Shaping a nanobody to the helices of an SLH domain-containing protein

How does a binder grip a surface that is both oily and charged? The site on this SLH domain-containing protein from Cytobacillus is mostly helical, and it mixes aromatic and aliphatic side chains with lysines, acids and amides. A nanobody has to cover the nonpolar parts without stranding the polar ones. Every structure and outcome here is a model's prediction, untested by experiment.

Target sequence: MKKLFLNMISIISFAPFITQVTQADVTNNLRKLKDYSWFNAYLQNEIYRNLIIHNVRVRNVIGEFNEKRFNHGSYQKKMDKKLNTVLLNEEIRTNV

Starting nanobody: QVQLQESGGGLVQAGGSLRLSCAASGNTSSIVTMGWYRQAPGKEREFVAAIFLLDSTDYADSVKGRFTISRDNAKNTVYLQMNSLKPEDTAVYYCASNLLTYWGQGTQVTVSS

Predicted structure:
Amino acid sequence: MKKLFLNMISIISFAPFITQVTQADVTNNLRKLKDYSWFNAYLQNEIYRNLIIHNVRVRNVIGEFNEKRFNHGSYQKKMDKKLNTVLLNEEIRTNV
Amino acid sequence: QVQLQESGGGLVQAGGSLRLSCAASGNTSSIVTMGWYRQAPGKEREFVAAIFLLDSTDYADSVKGRFTISRDNAKNTVYLQMNSLKPEDTAVYYCASNLLTYWGQGTQVTVSS
């Protein structure tokens, strides 16, 4: 079942995006994103929250988000889709 | 606890259209994403379409341009509009949510040539 749901090509295609993230970038972005209701919907769900807190690949994606665009609706949609995609791929990969 | 119930499946000739619905009940405020998956006999379940929290969408290549996912948040319902149906679209269609934690029981779609 879980094999059918992997969309690893999408995650692999963003690999260069992941390689330039510091822990400070992640911490700063998490702190600022908590001000946004869409992101809090992820944090209120235990499964998503646990991955956001603990999974290195999920955290790296969050750290790569451009904080200057956080209040732009179109960028929020991009972050929503990308965040959900990495969350799904990591849940399938790590929860066998 | 979230319960998902699909409806709208049936028998249709190739080139026809169907609209599937997935109604969510229970703790629906916890739902972040909704999506459609399908499984043909003897094959693995495969991704069809997803709608994300802020209404962005994603589609399998095999259905792009023919299928459209949409949501009515007031009804806690997600729809899959399936146009230009082909025999290879024949499958049981499943609704799923939140990292594939919740699944419906499935609805049969049969496309005759």

Residues are numbered sequentially along each chain, without an antibody numbering scheme. At the start, the nanobody's CDR1 loop touches target Y42, Y48 and N84. CDR2 reaches W38, Y42 and the helix from Q76 to N84, while CDR3 covers I47, Y48, L87, L88 and E91. All mutations are in the nanobody, and each mutant is compared with the current lead, initially this starting design.

1. What do L53T and D55E do in CDR2? Predicted binding is reduced. T53 keeps leucine's contacts with target W38 and Y42 and adds a hydrogen bond to D80, while E55 loses a faint touch on D80. Several contacts elsewhere lapse, including T57's backbone bond to target K81. The extra hydrogen bond may be poor compensation for less nonpolar surface against two aromatic rings.

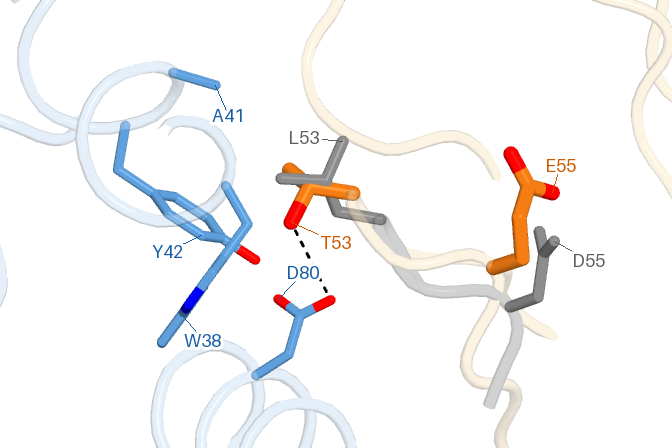
L53T and D55E near target W38, Y42 and D80, with old side chains gray, new ones orange and target residues blue. In every panel, a dashed line is a polar contact in that particular model; some don't hold up in repeat predictions, and the text doesn't count them.

2. How does L53G fare alongside N98Y in CDR3? The pair is predicted to be severely damaging, and no reliable pose emerges. Glycine removes the side chain that lay against target W38 and Y42, while tyrosine adds bulk beside Y48. Either could be responsible.

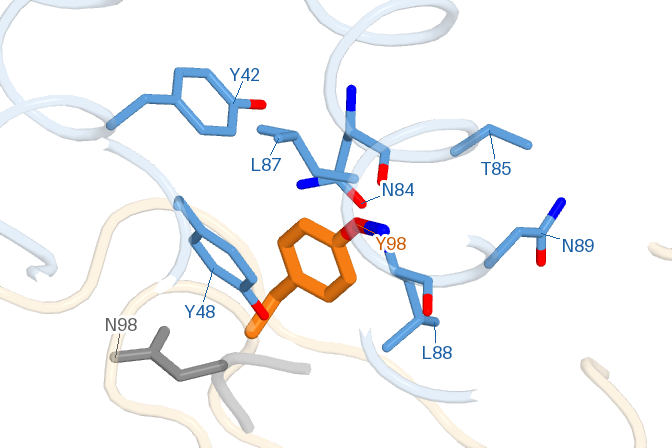
N98Y among target Y48, N84, L87 and L88.

3. What about L53P with T57N? These are expected to hurt. P53 still meets target W38 and Y42, but the backbone hydrogen bond to D80 is gone, plausibly because proline has no amide hydrogen to donate. N57 only grazes target K81, where threonine made a backbone bond.

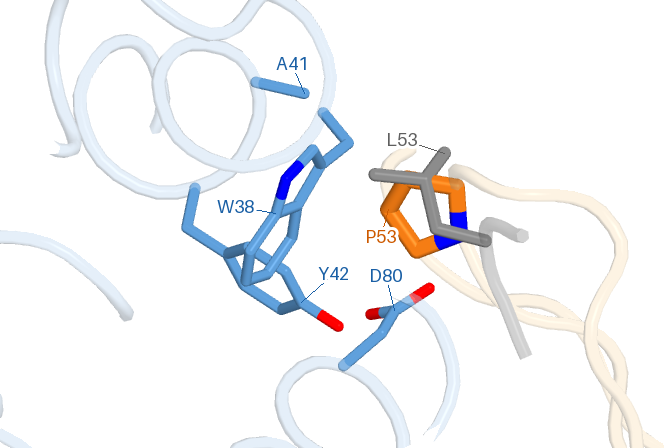
L53P beside target W38, Y42 and D80.

4. Does F52Y in CDR2 change anything? Predicted binding is improved, and this mutant becomes the current lead. Tyrosine rests on target K81 and N84 just as phenylalanine did, and L99 loses target I47, so the contacts do not explain the gain. A hydroxyl may simply suit these polar surroundings.

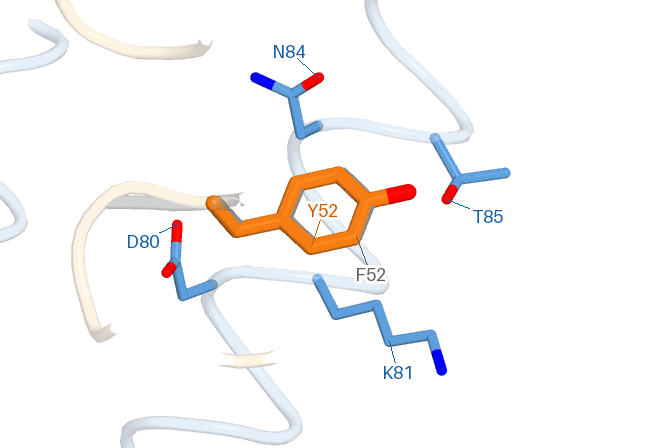
F52Y next to target K81 and N84.

5. How do S56A in CDR2 and L99I in CDR3 perform? Predicted binding is sharply reduced. The pose shifts, and I99 holds only target L88, where leucine spanned Y48, L87, L88 and E91. Alanine gives up just serine's faint contacts with K77 and K81. That suggests the larger problem is isoleucine, which branches closer to the backbone than leucine.

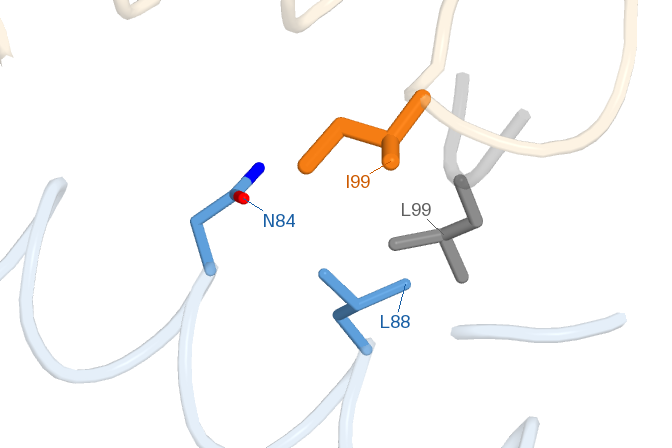
L99I near target N84 and L88, with the two models superimposed.

6. What happens with two aspartates, S56D and N98D? They are predicted to be tolerated, with essentially no change, and are not kept. D56 forms a salt bridge with target K81, and D98 settles against Y48, which asparagine had only brushed. The cost of pulling water off the charges may offset these gains.

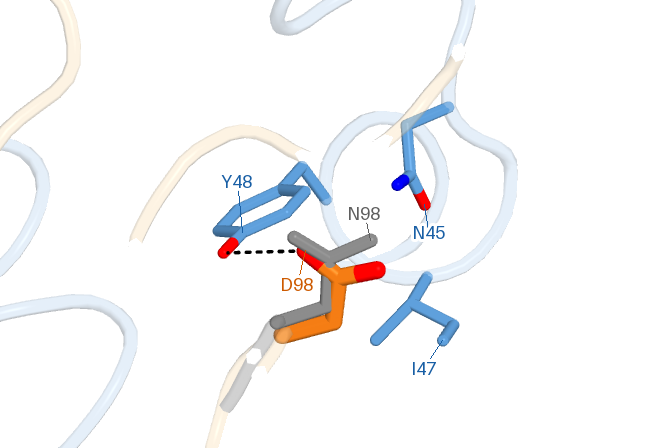
N98D near target N45, I47 and Y48.

7. What follows from Y52F with N98P? This is expected to hurt badly, and the model cannot place the nanobody with confidence. Y52F merely restores the starting ring against target K81 and N84. Suspicion therefore falls on proline, which may constrain CDR3 awkwardly near target N45 and Y48.

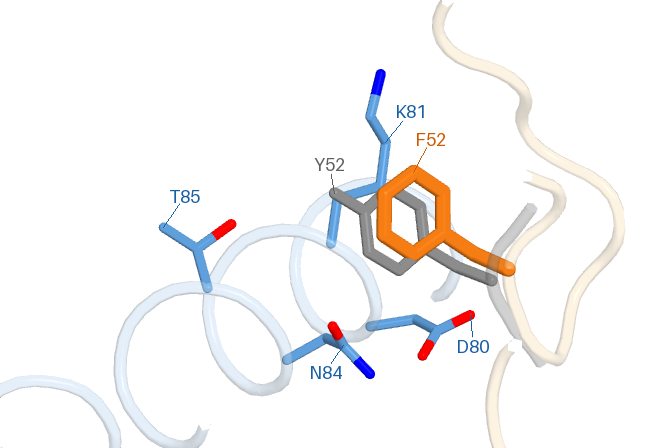
Y52F beside target K81 and N84.

8. And Y52L with L99I? Predicted binding is greatly reduced, with no dependable pose. Position 52 loses the flat ring that lay on target K81 and N84, and position 99 changes shape at the patch around Y48 and L88. Their effects cannot be separated.

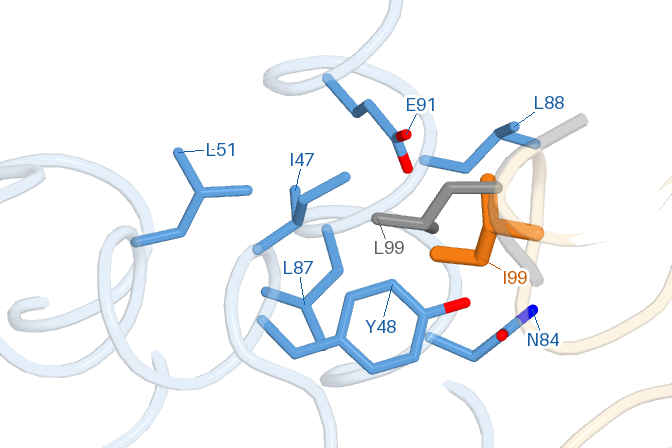
L99I among target Y48, L87, L88 and E91.

9. What comes of V32I in CDR1 with N98H? The combination is predicted to be advantageous, and both mutations join the current lead. I32 keeps valine's contacts with target Y42 and Y48 and also reaches A41. H98 replaces asparagine's glancing contacts with a hydrogen bond to target N45 and packing against I47. Both plausibly fill the interface better, though neither is tested alone.

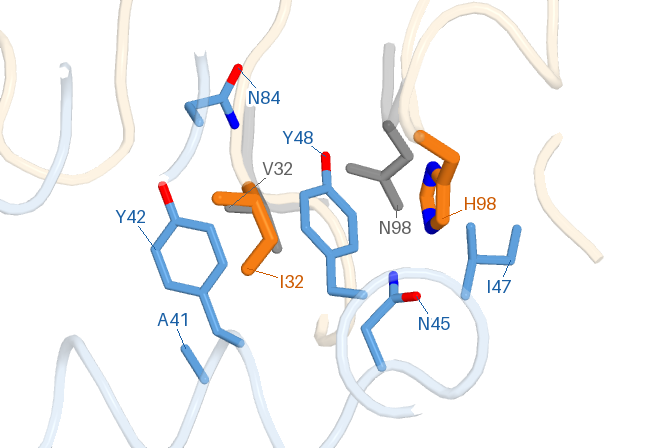
V32I and N98H with target A41, Y42, N45, I47 and Y48.

10. How does CDR2 respond to S56L and T57S? The pair is predicted to be highly damaging, leaving no credible pose. The old residues only skimmed target K77 and K81, so lost contacts explain little. Leucine may be unwelcome near those charges, or threonine may help shape the loop.

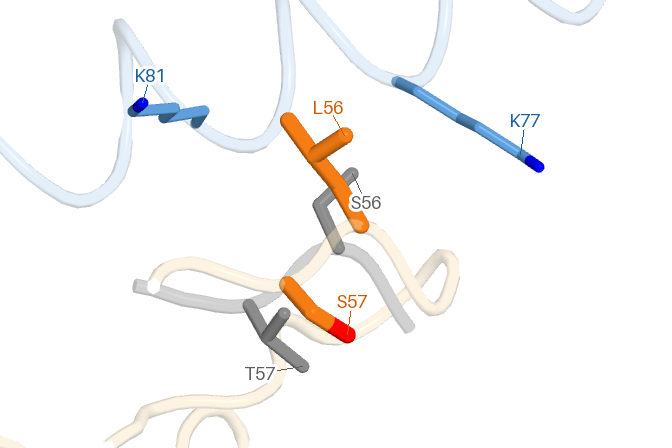
S56L and T57S near target K77 and K81.

11. What about M34V in CDR1 and D58S in CDR2? Predicted binding is improved, and both are carried forward. S58 exchanges aspartate's salt bridge with target K81 for a hydrogen bond, and L100 gains target I92. Neither residue at 34 makes steady contact with the target, so any effect there is probably indirect. Which mutation matters more is unclear.

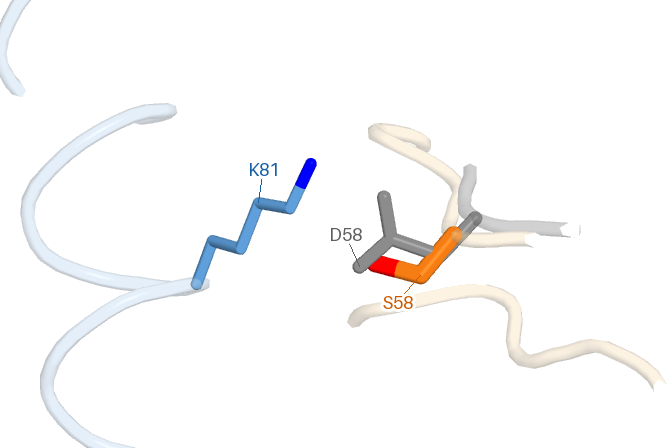
D58S beside target K81.

12. What is the effect of Y52A with S56Q? These are expected to hurt substantially, and the pose becomes uncertain. Alanine cannot cover target K81 and N84 as tyrosine did, whereas glutamine replaces a serine that scarcely reached K77. The missing ring seems the likelier cause.

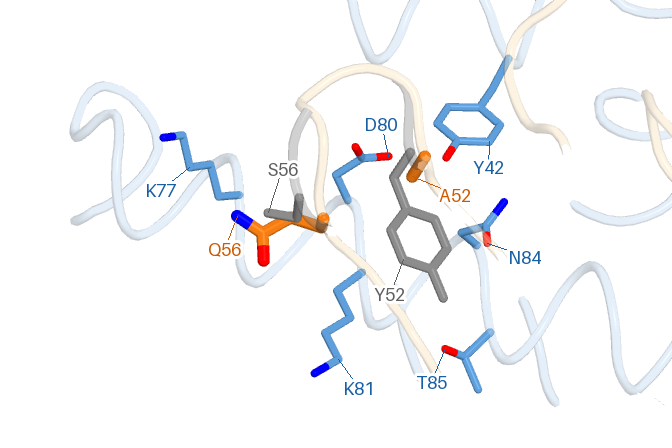
Y52A and S56Q near target K77, K81 and N84.

13. How do T33S in CDR1 and L54R in CDR2 fare? Predicted binding is steeply reduced, with no trustworthy pose. T33 both packed against and hydrogen-bonded to target N84, and serine lacks its methyl group. L54 nestled among target W38, Q76, K77 and D80, where arginine may fit poorly despite the nearby acid.

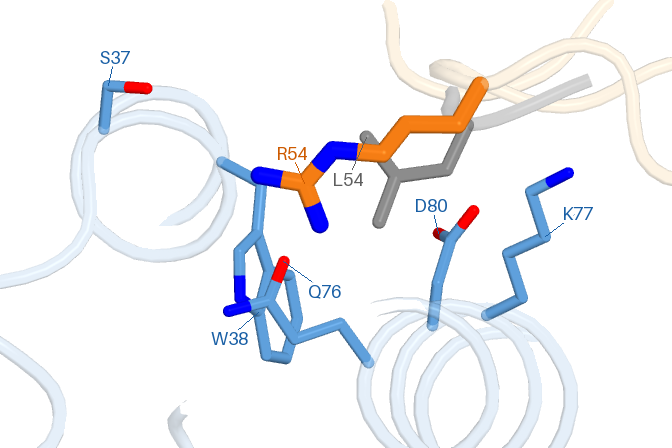
L54R near target W38, Q76, K77 and D80, with the two models superimposed.

14. What do Y52Q and the CDR3 mutation T101V bring? They are predicted to be very damaging, and no convincing pose is found. Valine swaps a hydroxyl for a methyl beside target I47. Glutamine offers target K81 and N84 polarity without a ring, which suggests that polarity alone is insufficient at 52, although valine may share the blame.

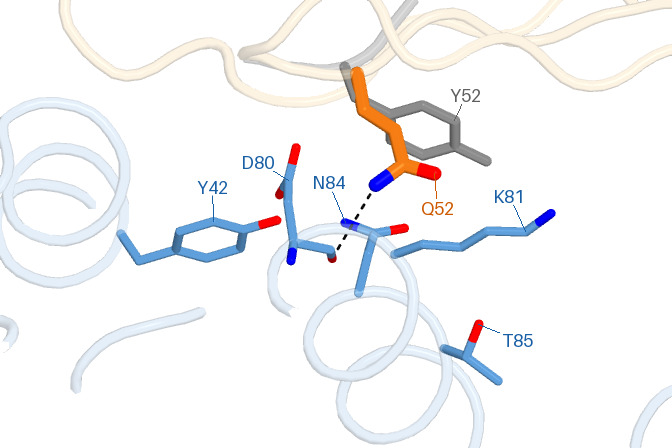
Y52Q beside target K81 and N84.

15. What happens when S30N in CDR1 accompanies L99I? Predicted binding is much reduced. N30 loses serine's backbone hydrogen bond to target N45. I99 keeps target Y48 and E91 but lets go of I47, L87 and L88. With three different partner mutations, L99I has now fared poorly, suggesting that this patch needs leucine's shape.

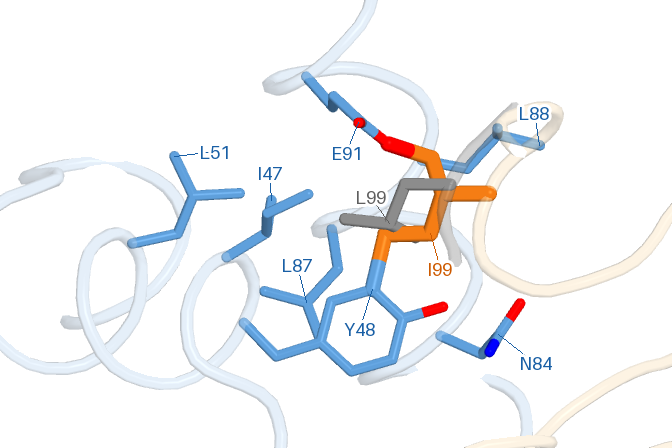
L99I with target I47, Y48, L87, L88 and E91.

16. How does the interface take I32M with L54Y? The pair is expected to hurt considerably, and the nanobody docks differently. M32 leaves target A41, Y42 and Y48 for W38, Q76 and K77, where L54 used to sit. Y54 moves to target N84 and L88, abandoning the backbone bond to D80. Perhaps the original arrangement cannot accommodate the longer side chains.

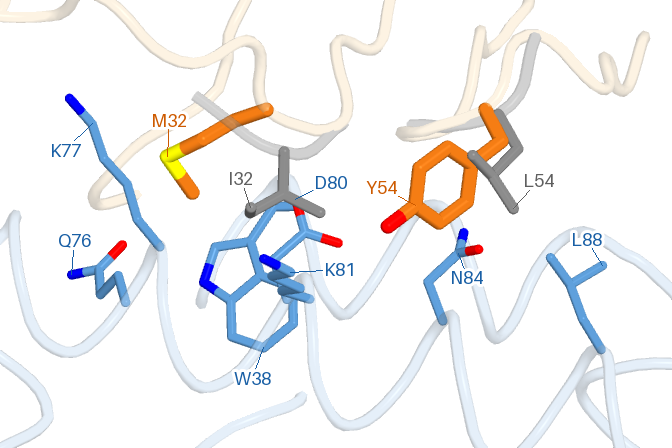
I32M and L54Y near target W38, Q76, K77, N84 and L88, with the two models superimposed.

17. What about S30T with L54I? Predicted binding is strongly reduced, and the nanobody has no secure placement. Both mutations introduce a branch next to the backbone, where the old residues made backbone hydrogen bonds: S30 to target N45, and L54 to D80. Crowding of either bond is a possible cause.

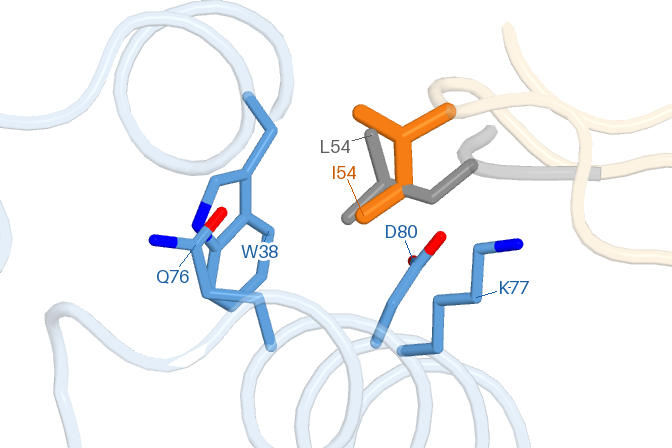
L54I among target W38, Q76, K77 and D80.

18. What results from S30I with T101D? This mutant is predicted to be seriously damaging. I30 loses the backbone bond to target N45, and D101 hardly reaches I47, a nonpolar neighbor probably ill suited to a charge. H98 also trades target N45 and I47 for Y48 and N84, and L99 loses L88.

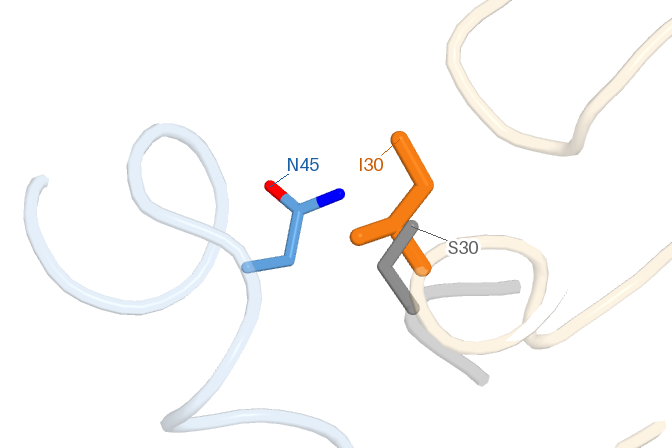
S30I beside target N45.

19. How do L53I and the CDR3 mutation L100I compare with the leucines? Predicted binding is heavily reduced. I53 keeps all of leucine's contacts with target W38, Y42 and D80. I100 holds target L88 but loses I92, while H98 and T101 both come away from I47. The visible losses point toward CDR3, without clearing L53I.

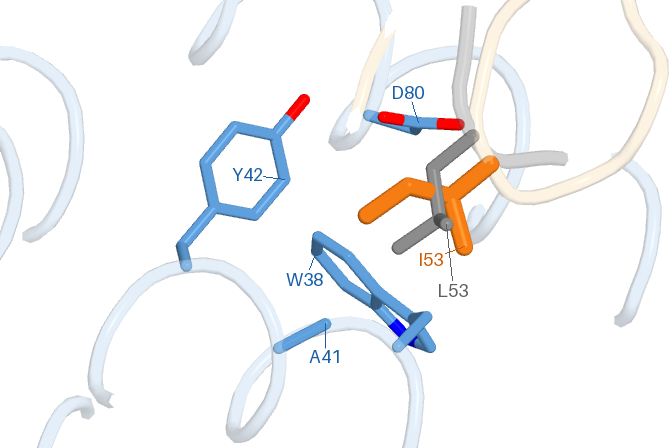
L53I beside target W38, Y42 and D80.

The best design overall is mutant 11, which carries V32I, M34V, F52Y, D58S and N98H. Its interface is modelled with confidence, and its predicted binding is greatly improved over the start.

Final nanobody: QVQLQESGGGLVQAGGSLRLSCAASGNTSSIITVGWYRQAPGKEREFVAAIYLLDSTSYADSVKGRFTISRDNAKNTVYLQMNSLKPEDTAVYYCASHLLTYWGQGTQVTVSS

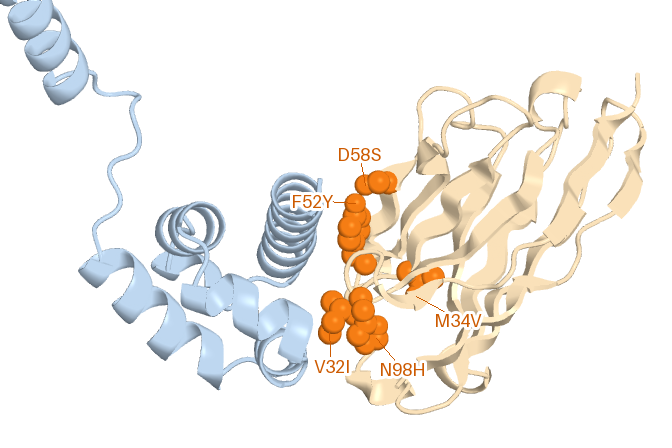
The final complex, with the target pale blue, the nanobody pale orange and side chains that differ from the start shown as orange spheres.

What does this target want? The predictions favor leucines at four nanobody positions: 53 against target W38 and Y42, 54 among W38, Q76, K77 and D80, 99 across I47, Y48, L87, L88 and E91, and 100 on L88 and I92. They also favor an aromatic ring at 52, preferably tyrosine, over target K81 and N84, and isoleucine at 32 against A41, Y42 and Y48.

Around this packing, the preferred partners are polar and mostly uncharged. Nanobody S30 and H98 hydrogen-bond to target N45, T33 to N84, and T57 and S58 to K81, while T101 rests on I47. The backbone at 53 and 54 should remain free to bond with target D80. Salt bridges to K81 show no clear predicted advantage.

Most mutations come in pairs, so individual blame is tentative. Still, the predictions argue against proline at 53 or 98, removing the ring at 52, enlarging S30, placing a charge at 101, and replacing the interface leucines, even with isoleucine.